A methionine near the end of a glycine-rich tail is the most distinctive residue of this site on D-alanyl-D-alanine dipeptidase from Pseudomonadota. It offers a binder both a backbone to pair with and a flexible, nonpolar side chain to cover. The binder here is a 64-residue minibinder. All structures and binding effects described below are computed predictions, and none has been measured.

Target sequence: MLTPIAPPDFDVDIELLYATPDNLTGVPIYRHPHCLLHPDAAAALRAAIRLARGIGCRLRLYDAFRPVEAQWALWRALPDPSYIADPSGGSTHSRGIAVDLTLADGTGRPLDMGTGFDDMTERSHHGRTDLTTEQQRNRAALLGVMTAAGWRHYSCEWWHYQLPDEQRYPLLTDAALGGLMMGGLTMG

Starting binder: MKKKPYQIVAVGYDKNGNVIVNNFEEAKDEPFTEEDIEKIKKKYRKAIKELSDDVTKIKFVLYN

Predicted structure:
Amino acid sequence: MLTPIAPPDFDVDIELLYATPDNLTGVPIYRHPHCLLHPDAAAALRAAIRLARGIGCRLRLYDAFRPVEAQWALWRALPDPSYIADPSGGSTHSRGIAVDLTLADGTGRPLDMGTGFDDMTERSHHGRTDLTTEQQRNRAALLGVMTAAGWRHYSCEWWHYQLPDEQRYPLLTDAALGGLMMGGLTMG
Amino acid sequence: MKKKPYQIVAVGYDKNGNVIVNNFEEAKDEPFTEEDIEKIKKKYRKAIKELSDDVTKIKFVLYN
């Protein structure tokens, strides 16, 4: 069902922050830090990797597939639809078709984007004109790479990209994967 | 404010091992007891069997 995203098959840097305490819950959400995507998103990511390479850059993934249970953990920590997608409506991350990522230079050093991943302020929105010239160029470069590869941006998060037509892709639980990412105990 | 870190999820499989039911779940603020688990398992086995003739196996995943 889901495609593992890892070197050498995917030449991308991976830093799954929700597998660390450095998230809004303060604890690791993913017990087992698998980076996974729906096969359609994995194919689109390959295109994005090639396009990034063409401008001397690498991609760095901060998140990809986020099981429904992980979305609930985020929502319980901050139940505010301005910041966290209500899990009853679902997140495209839980469909396996969204990535949170940044652009890095050829040595893997992240480019300055003006704000960090999960900075939920308005400075993280697309369309800002009050960032430095370099920060605006870097966001534009990521946008160009990702949209040319078939991804759509989300206006409120410079790091978030997803495939169109999300209703084609079912929401997936960690439980349906046997507790793969979050370590649930399977019982008969 | 509200934290429900403890969950139990029922997963229904067809004869080919495909997941066809995964939306029966319950969450709470304290760990599930053995009594809680047995009541939930009975409830959801009944509900799933009434919903679908194609489910041949049900598993539960506990986050305690």

That methionine is M187. The binder's third strand runs alongside the tail, with F60 and L62 making backbone hydrogen bonds to target M187 and L185, respectively. Binder V9, V11 and V19 cover the helical patch at target A175 and A176. Each candidate is an edit of the parent sequence, meaning the best design so far.

## Candidate 1: I37W

Given I37W, the model expects diminished binding. In the parent sequence, I37 sits on the binder's helix and rests against target M187. With tryptophan there, the binder has no reliable placement on the target, so no new contacts can be read. The indole ring may be too bulky for the space isoleucine fills. The edit is dropped.

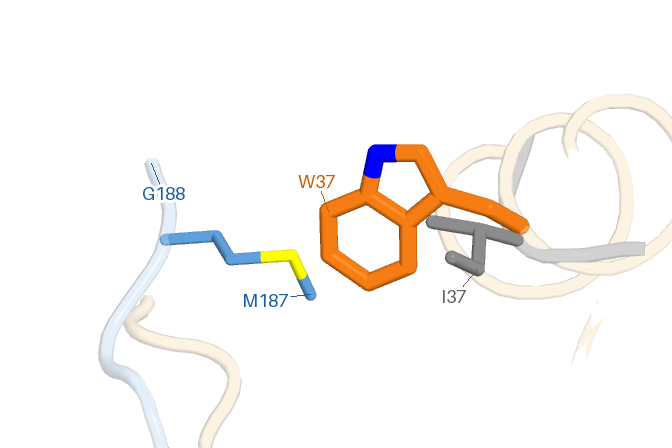
I37W laid onto the parent pose, with the old side chain in gray, the new one in orange, and target M187 and G188 in blue. The close-ups each come from a single predicted structure, whose polar contacts are dashed; the text follows the consensus of the predictions, so the two can differ.

## Candidate 2: K3Y

With K3Y, this binder is predicted to hold the target more tightly. K3, in the binder's opening loop, only grazes target R76, whereas the tyrosine lies against target W72. An aromatic ring plausibly suits this surface better than a positive charge near an arginine. Elsewhere, binder F60 gains contact with target G188 and binder V61 with target G178, while binder I37 loses its contact with the tail methionine. K3Y joins the parent sequence.

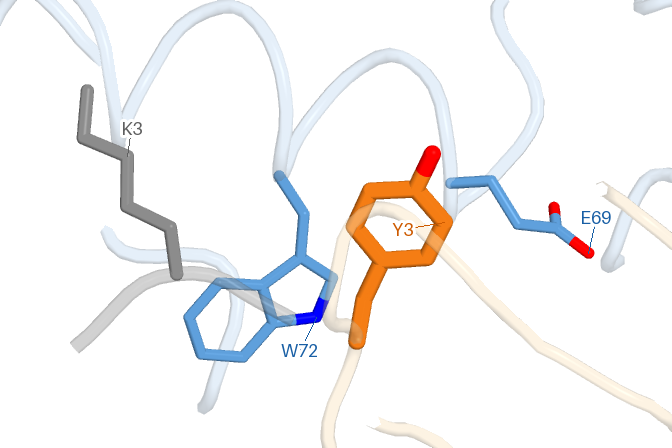
K3Y beside target E69 and W72, with the old binder laid onto the new pose.

## Candidate 3: V61T

The model suggests that V61T leaves affinity far lower than before. V61, on the binder's third strand, nestles against target A175, G178 and G184, and the threonine variant cannot be placed with confidence. Threonine has nearly the shape of valine but trades a methyl for a hydroxyl. The likely cost is putting that polar group against alanine and glycines, which have no side-chain partner for it. Valine stays.

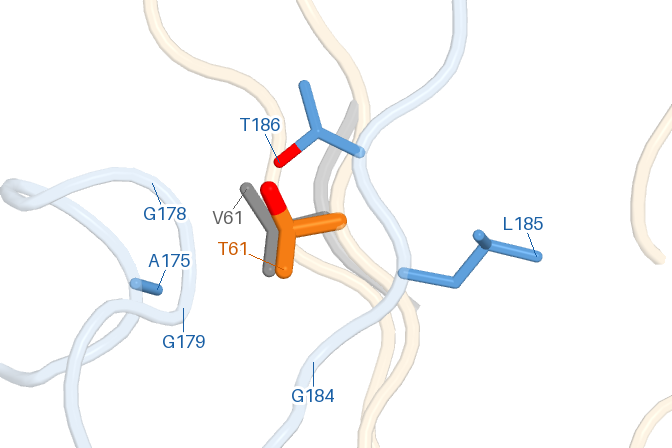
V61T laid onto the parent pose, among target A175, G178, G179, G184, L185 and T186.

## Candidate 4: K59R

Given K59R, binding is expected to weaken. K59, also on the binder's third strand, leans on target T186, while the arginine variant has no well-defined bound arrangement. Both residues are positive, so the difference probably lies in shape: the broad guanidinium group may fit less well than lysine's slender chain. The parent sequence keeps lysine.

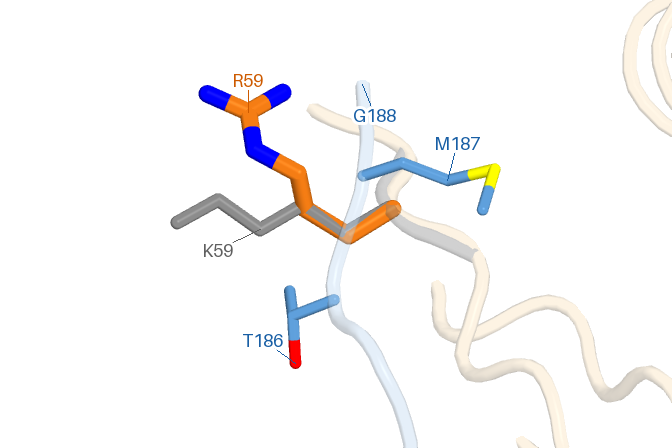
K59R laid onto the parent pose, near target T186, M187 and G188.

## Candidate 5: V9W

As for V9W, the prediction is a looser hold on the target. V9 projects from the binder's first strand onto target A175. Where the tryptophan variant would sit is uncertain. A valine against an alanine lets the surfaces approach closely, and a large ring could force them apart. The edit is not kept.

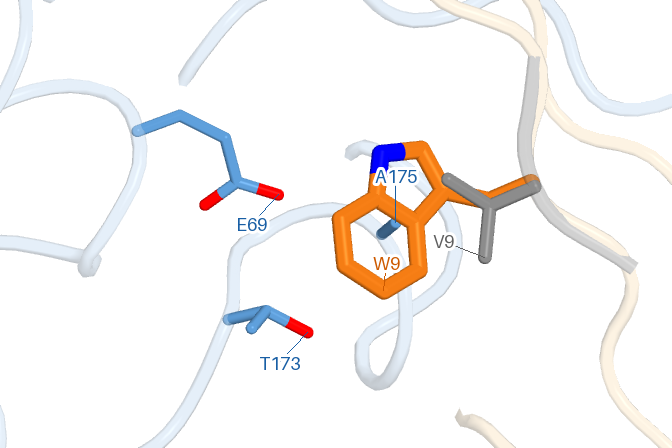
V9W laid onto the parent pose, with target E69, T173 and A175.

## Candidate 6: Y63F

The model suggests that Y63F lowers affinity sharply. Y63, on the binder's third strand, lies against target D174, A175, M182 and G184, and hydrogen bonds to D174 and the backbone of A175. The phenylalanine variant yields no dependable complex. Since the edit removes only the hydroxyl, the natural inference is that this group's hydrogen bonds help anchor the ring. Tyrosine stays.

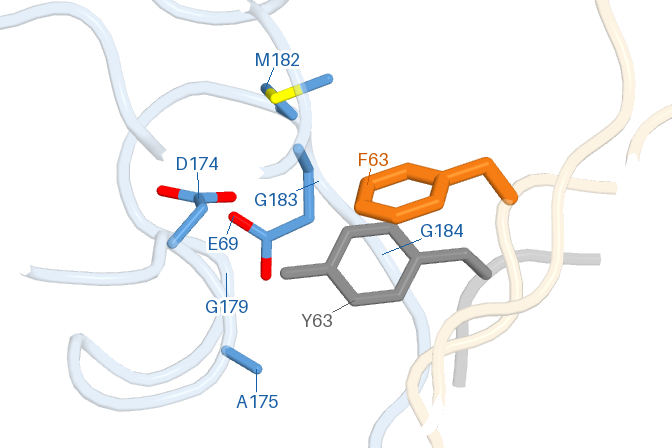
Y63F among target E69, D174, A175, G179, M182, G183 and G184.

## Candidate 7: V61S

Given V61S, the model expects greatly diminished binding. The valine's fit against target A175, G178 and G184 gives way to an unresolved interface. Serine is both smaller and more polar than valine. Because threonine also fares badly while preserving size, the loss of nonpolar surface is the simplest explanation covering both. The edit is discarded.

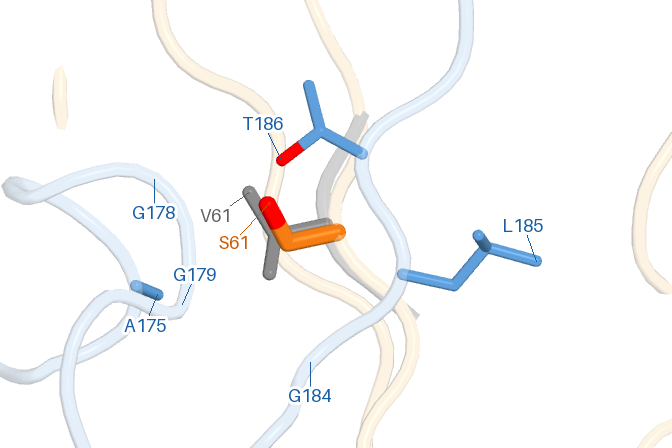
V61S laid onto the parent pose, among target A175, G178, G179, G184, L185 and T186.

## Candidate 8: F60V

With F60V, this binder is predicted to bind much more loosely. Binder F60 pairs its backbone with target M187 and also presses against M187 and G188. No trustworthy placement emerges for the variant. Valine can make the same backbone hydrogen bond, so the missing ring is the likely cause, whether it serves to cover the tail or to support the binder's own fold. F60 is retained.

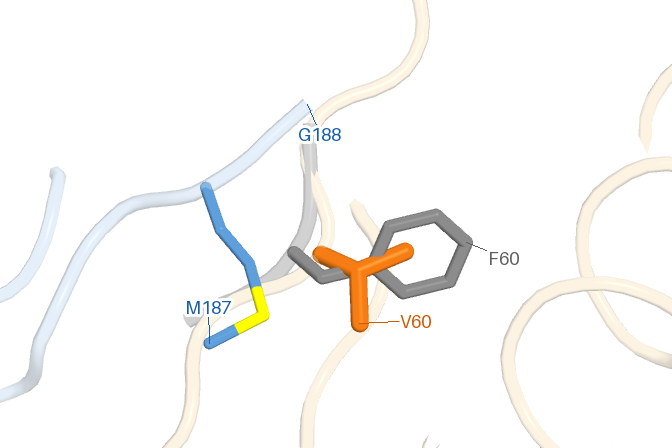
F60V laid onto the parent pose, next to target M187 and G188.

## Candidate 9: D29Q

The model suggests that D29Q leaves affinity lower than before. D29, in a binder loop, makes only glancing contact with target R76, and the glutamine variant's position is unclear. Opposite charges attract without close packing, so removing the carboxylate may cost more than such a light contact implies. Aspartate stays.

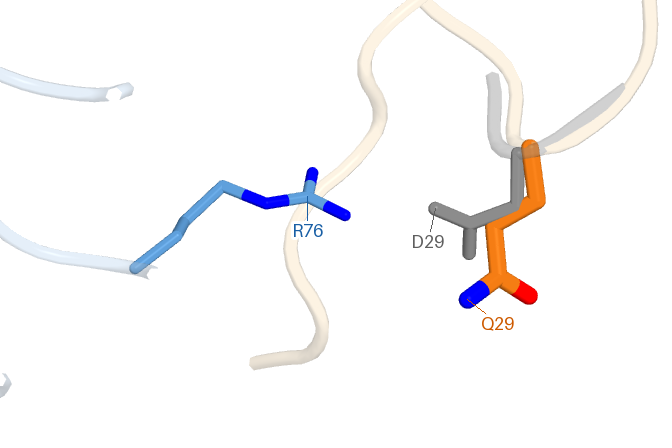
D29Q laid onto the parent pose, near target R76.

## Candidate 10: Y63W

Given Y63W, expected binding falls steeply. The tyrosine's hydrogen bonds to target D174 and the A175 backbone, and its packing against M182 and G184, have no clear counterpart, as the variant does not dock convincingly. Tryptophan can donate a hydrogen bond, but from a different place on a larger ring. Together with Y63F, this suggests that the site needs a well-placed hydroxyl as well as an aromatic ring. The edit is dropped.

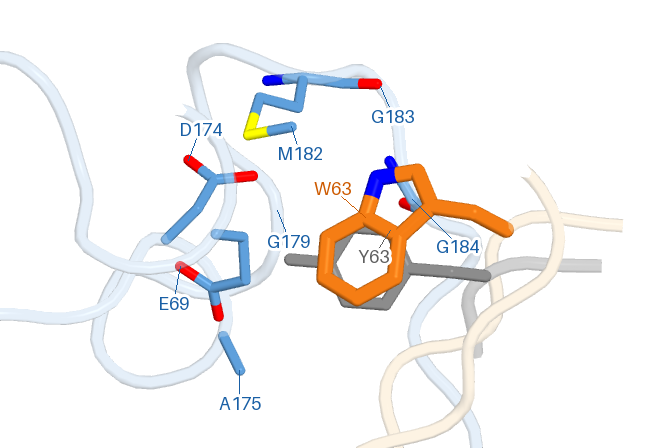
Y63W among target E69, D174, A175, G179, M182, G183 and G184.

## Candidate 11: S52N

As for S52N, the binder is predicted to bind about as well as the parent sequence. Neither serine nor asparagine at this binder loop position makes lasting contact with the target. Exchanging small polar residues outside the interface would be expected to matter little. The parent sequence keeps serine.

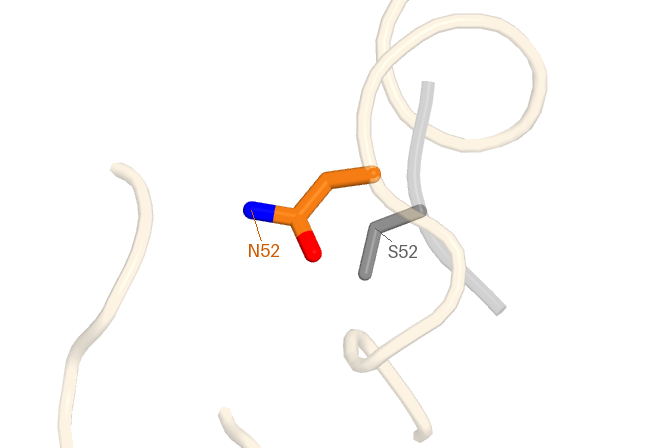
S52N, with no target residue close enough to be drawn.

## Candidate 12: F24V

The model suggests that F24V leaves affinity far higher than before. F24, on the binder's second strand, has no consistent contact with the target, yet the smaller valine fits against the target helix at V68, E69 and W72.

The whole binder also shifts. Its P5 now meets target A73, and its Q7 rests on target E69 and hydrogen bonds to that residue's backbone. In exchange, binder Y3 leaves target W72, and target G188 loses both its hydrogen bond from binder R45 and its packing with binder F60.

One reading is that the phenyl ring keeps the sheet away from the helix, whereas valine, compact and well suited to strands, lets it settle. A smaller side chain can thus bring more of a binder into contact. F24V joins K3Y in the parent sequence.

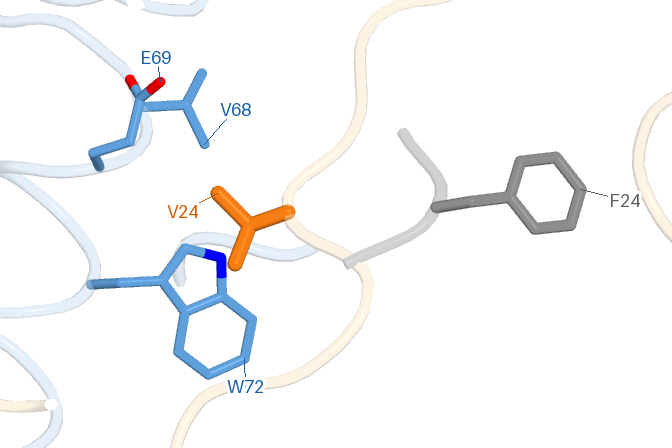
F24V with target V68, E69 and W72, the old binder laid onto the new pose.

## Candidate 13: V61T

Given V61T in the new parent sequence, the model again expects much weaker binding. After the shift, binder V61 still contacts target A175 and G184, and threonine again leaves the complex poorly determined. The apparent preference for a nonpolar side chain holds in both poses, and valine stays.

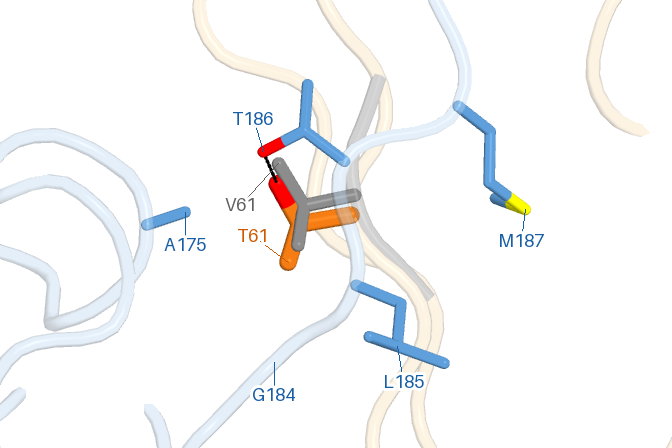
V61T beside target A175, G184, L185, T186 and M187.

## Candidate 14: Y63F

With Y63F, the shifted binder is predicted to bind far more loosely. Binder Y63 now touches target E69 and G183 as well as D174, A175, M182 and G184, and hydrogen bonds to D174 and the backbones of A175 and G183. The phenylalanine variant finds no secure placement, which again points to the hydroxyl. The edit is not kept.

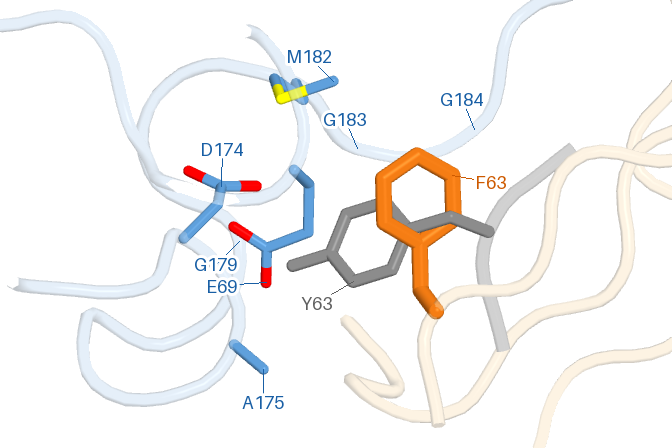
Y63F surrounded by target E69, D174, A175, G179, M182, G183 and G184.

## Candidate 15: A27I

The model suggests that A27I raises affinity. A27, on the binder's second strand, touches target W72. Isoleucine keeps that contact and also reaches target R76. The longer hydrocarbon probably covers more of the indole and the nonpolar stretch of the arginine side chain. The edit is carried forward.

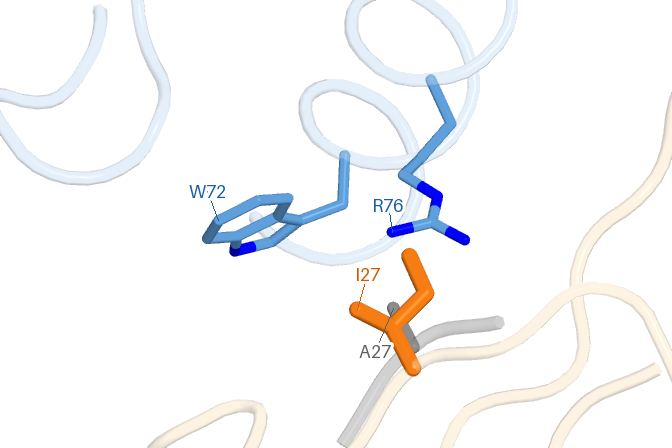
A27I with target W72 and R76.

## What the target asks of a binder

The best design overall is K3Y+F24V+A27I, with a confidently modelled interface and predicted binding far better than at the start.

Final binder: MKYKPYQIVAVGYDKNGNVIVNNVEEIKDEPFTEEDIEKIKKKYRKAIKELSDDVTKIKFVLYN

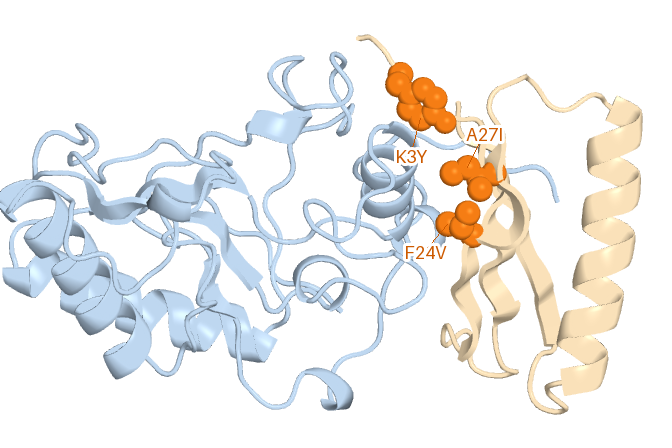
The whole final complex, with the target in pale blue, the binder in pale orange, and the side chains changed by K3Y+F24V+A27I as orange spheres.

Along the target's tail, the predictions favor a binder strand paired through the backbones of positions 60 and 62. That strand does best with phenylalanine at 60, nonpolar valine at 61, and a tyrosine at 63 able to hydrogen bond to target D174 and the A175 backbone.

Around target W72, they favor aliphatic binder side chains sized to the gap: compact valine at 24 and longer isoleucine at 27. They also favor binder Y3, which ends up against target R76 and A77, and binder D29, which forms a salt bridge with R76 in the final complex.

On the binder, the predictions argue against tryptophan at 9, 37 or 63, arginine at 59, and polar side chains at 61. They likewise disfavor removing the charge at 29, the ring at 60 or the hydroxyl at 63.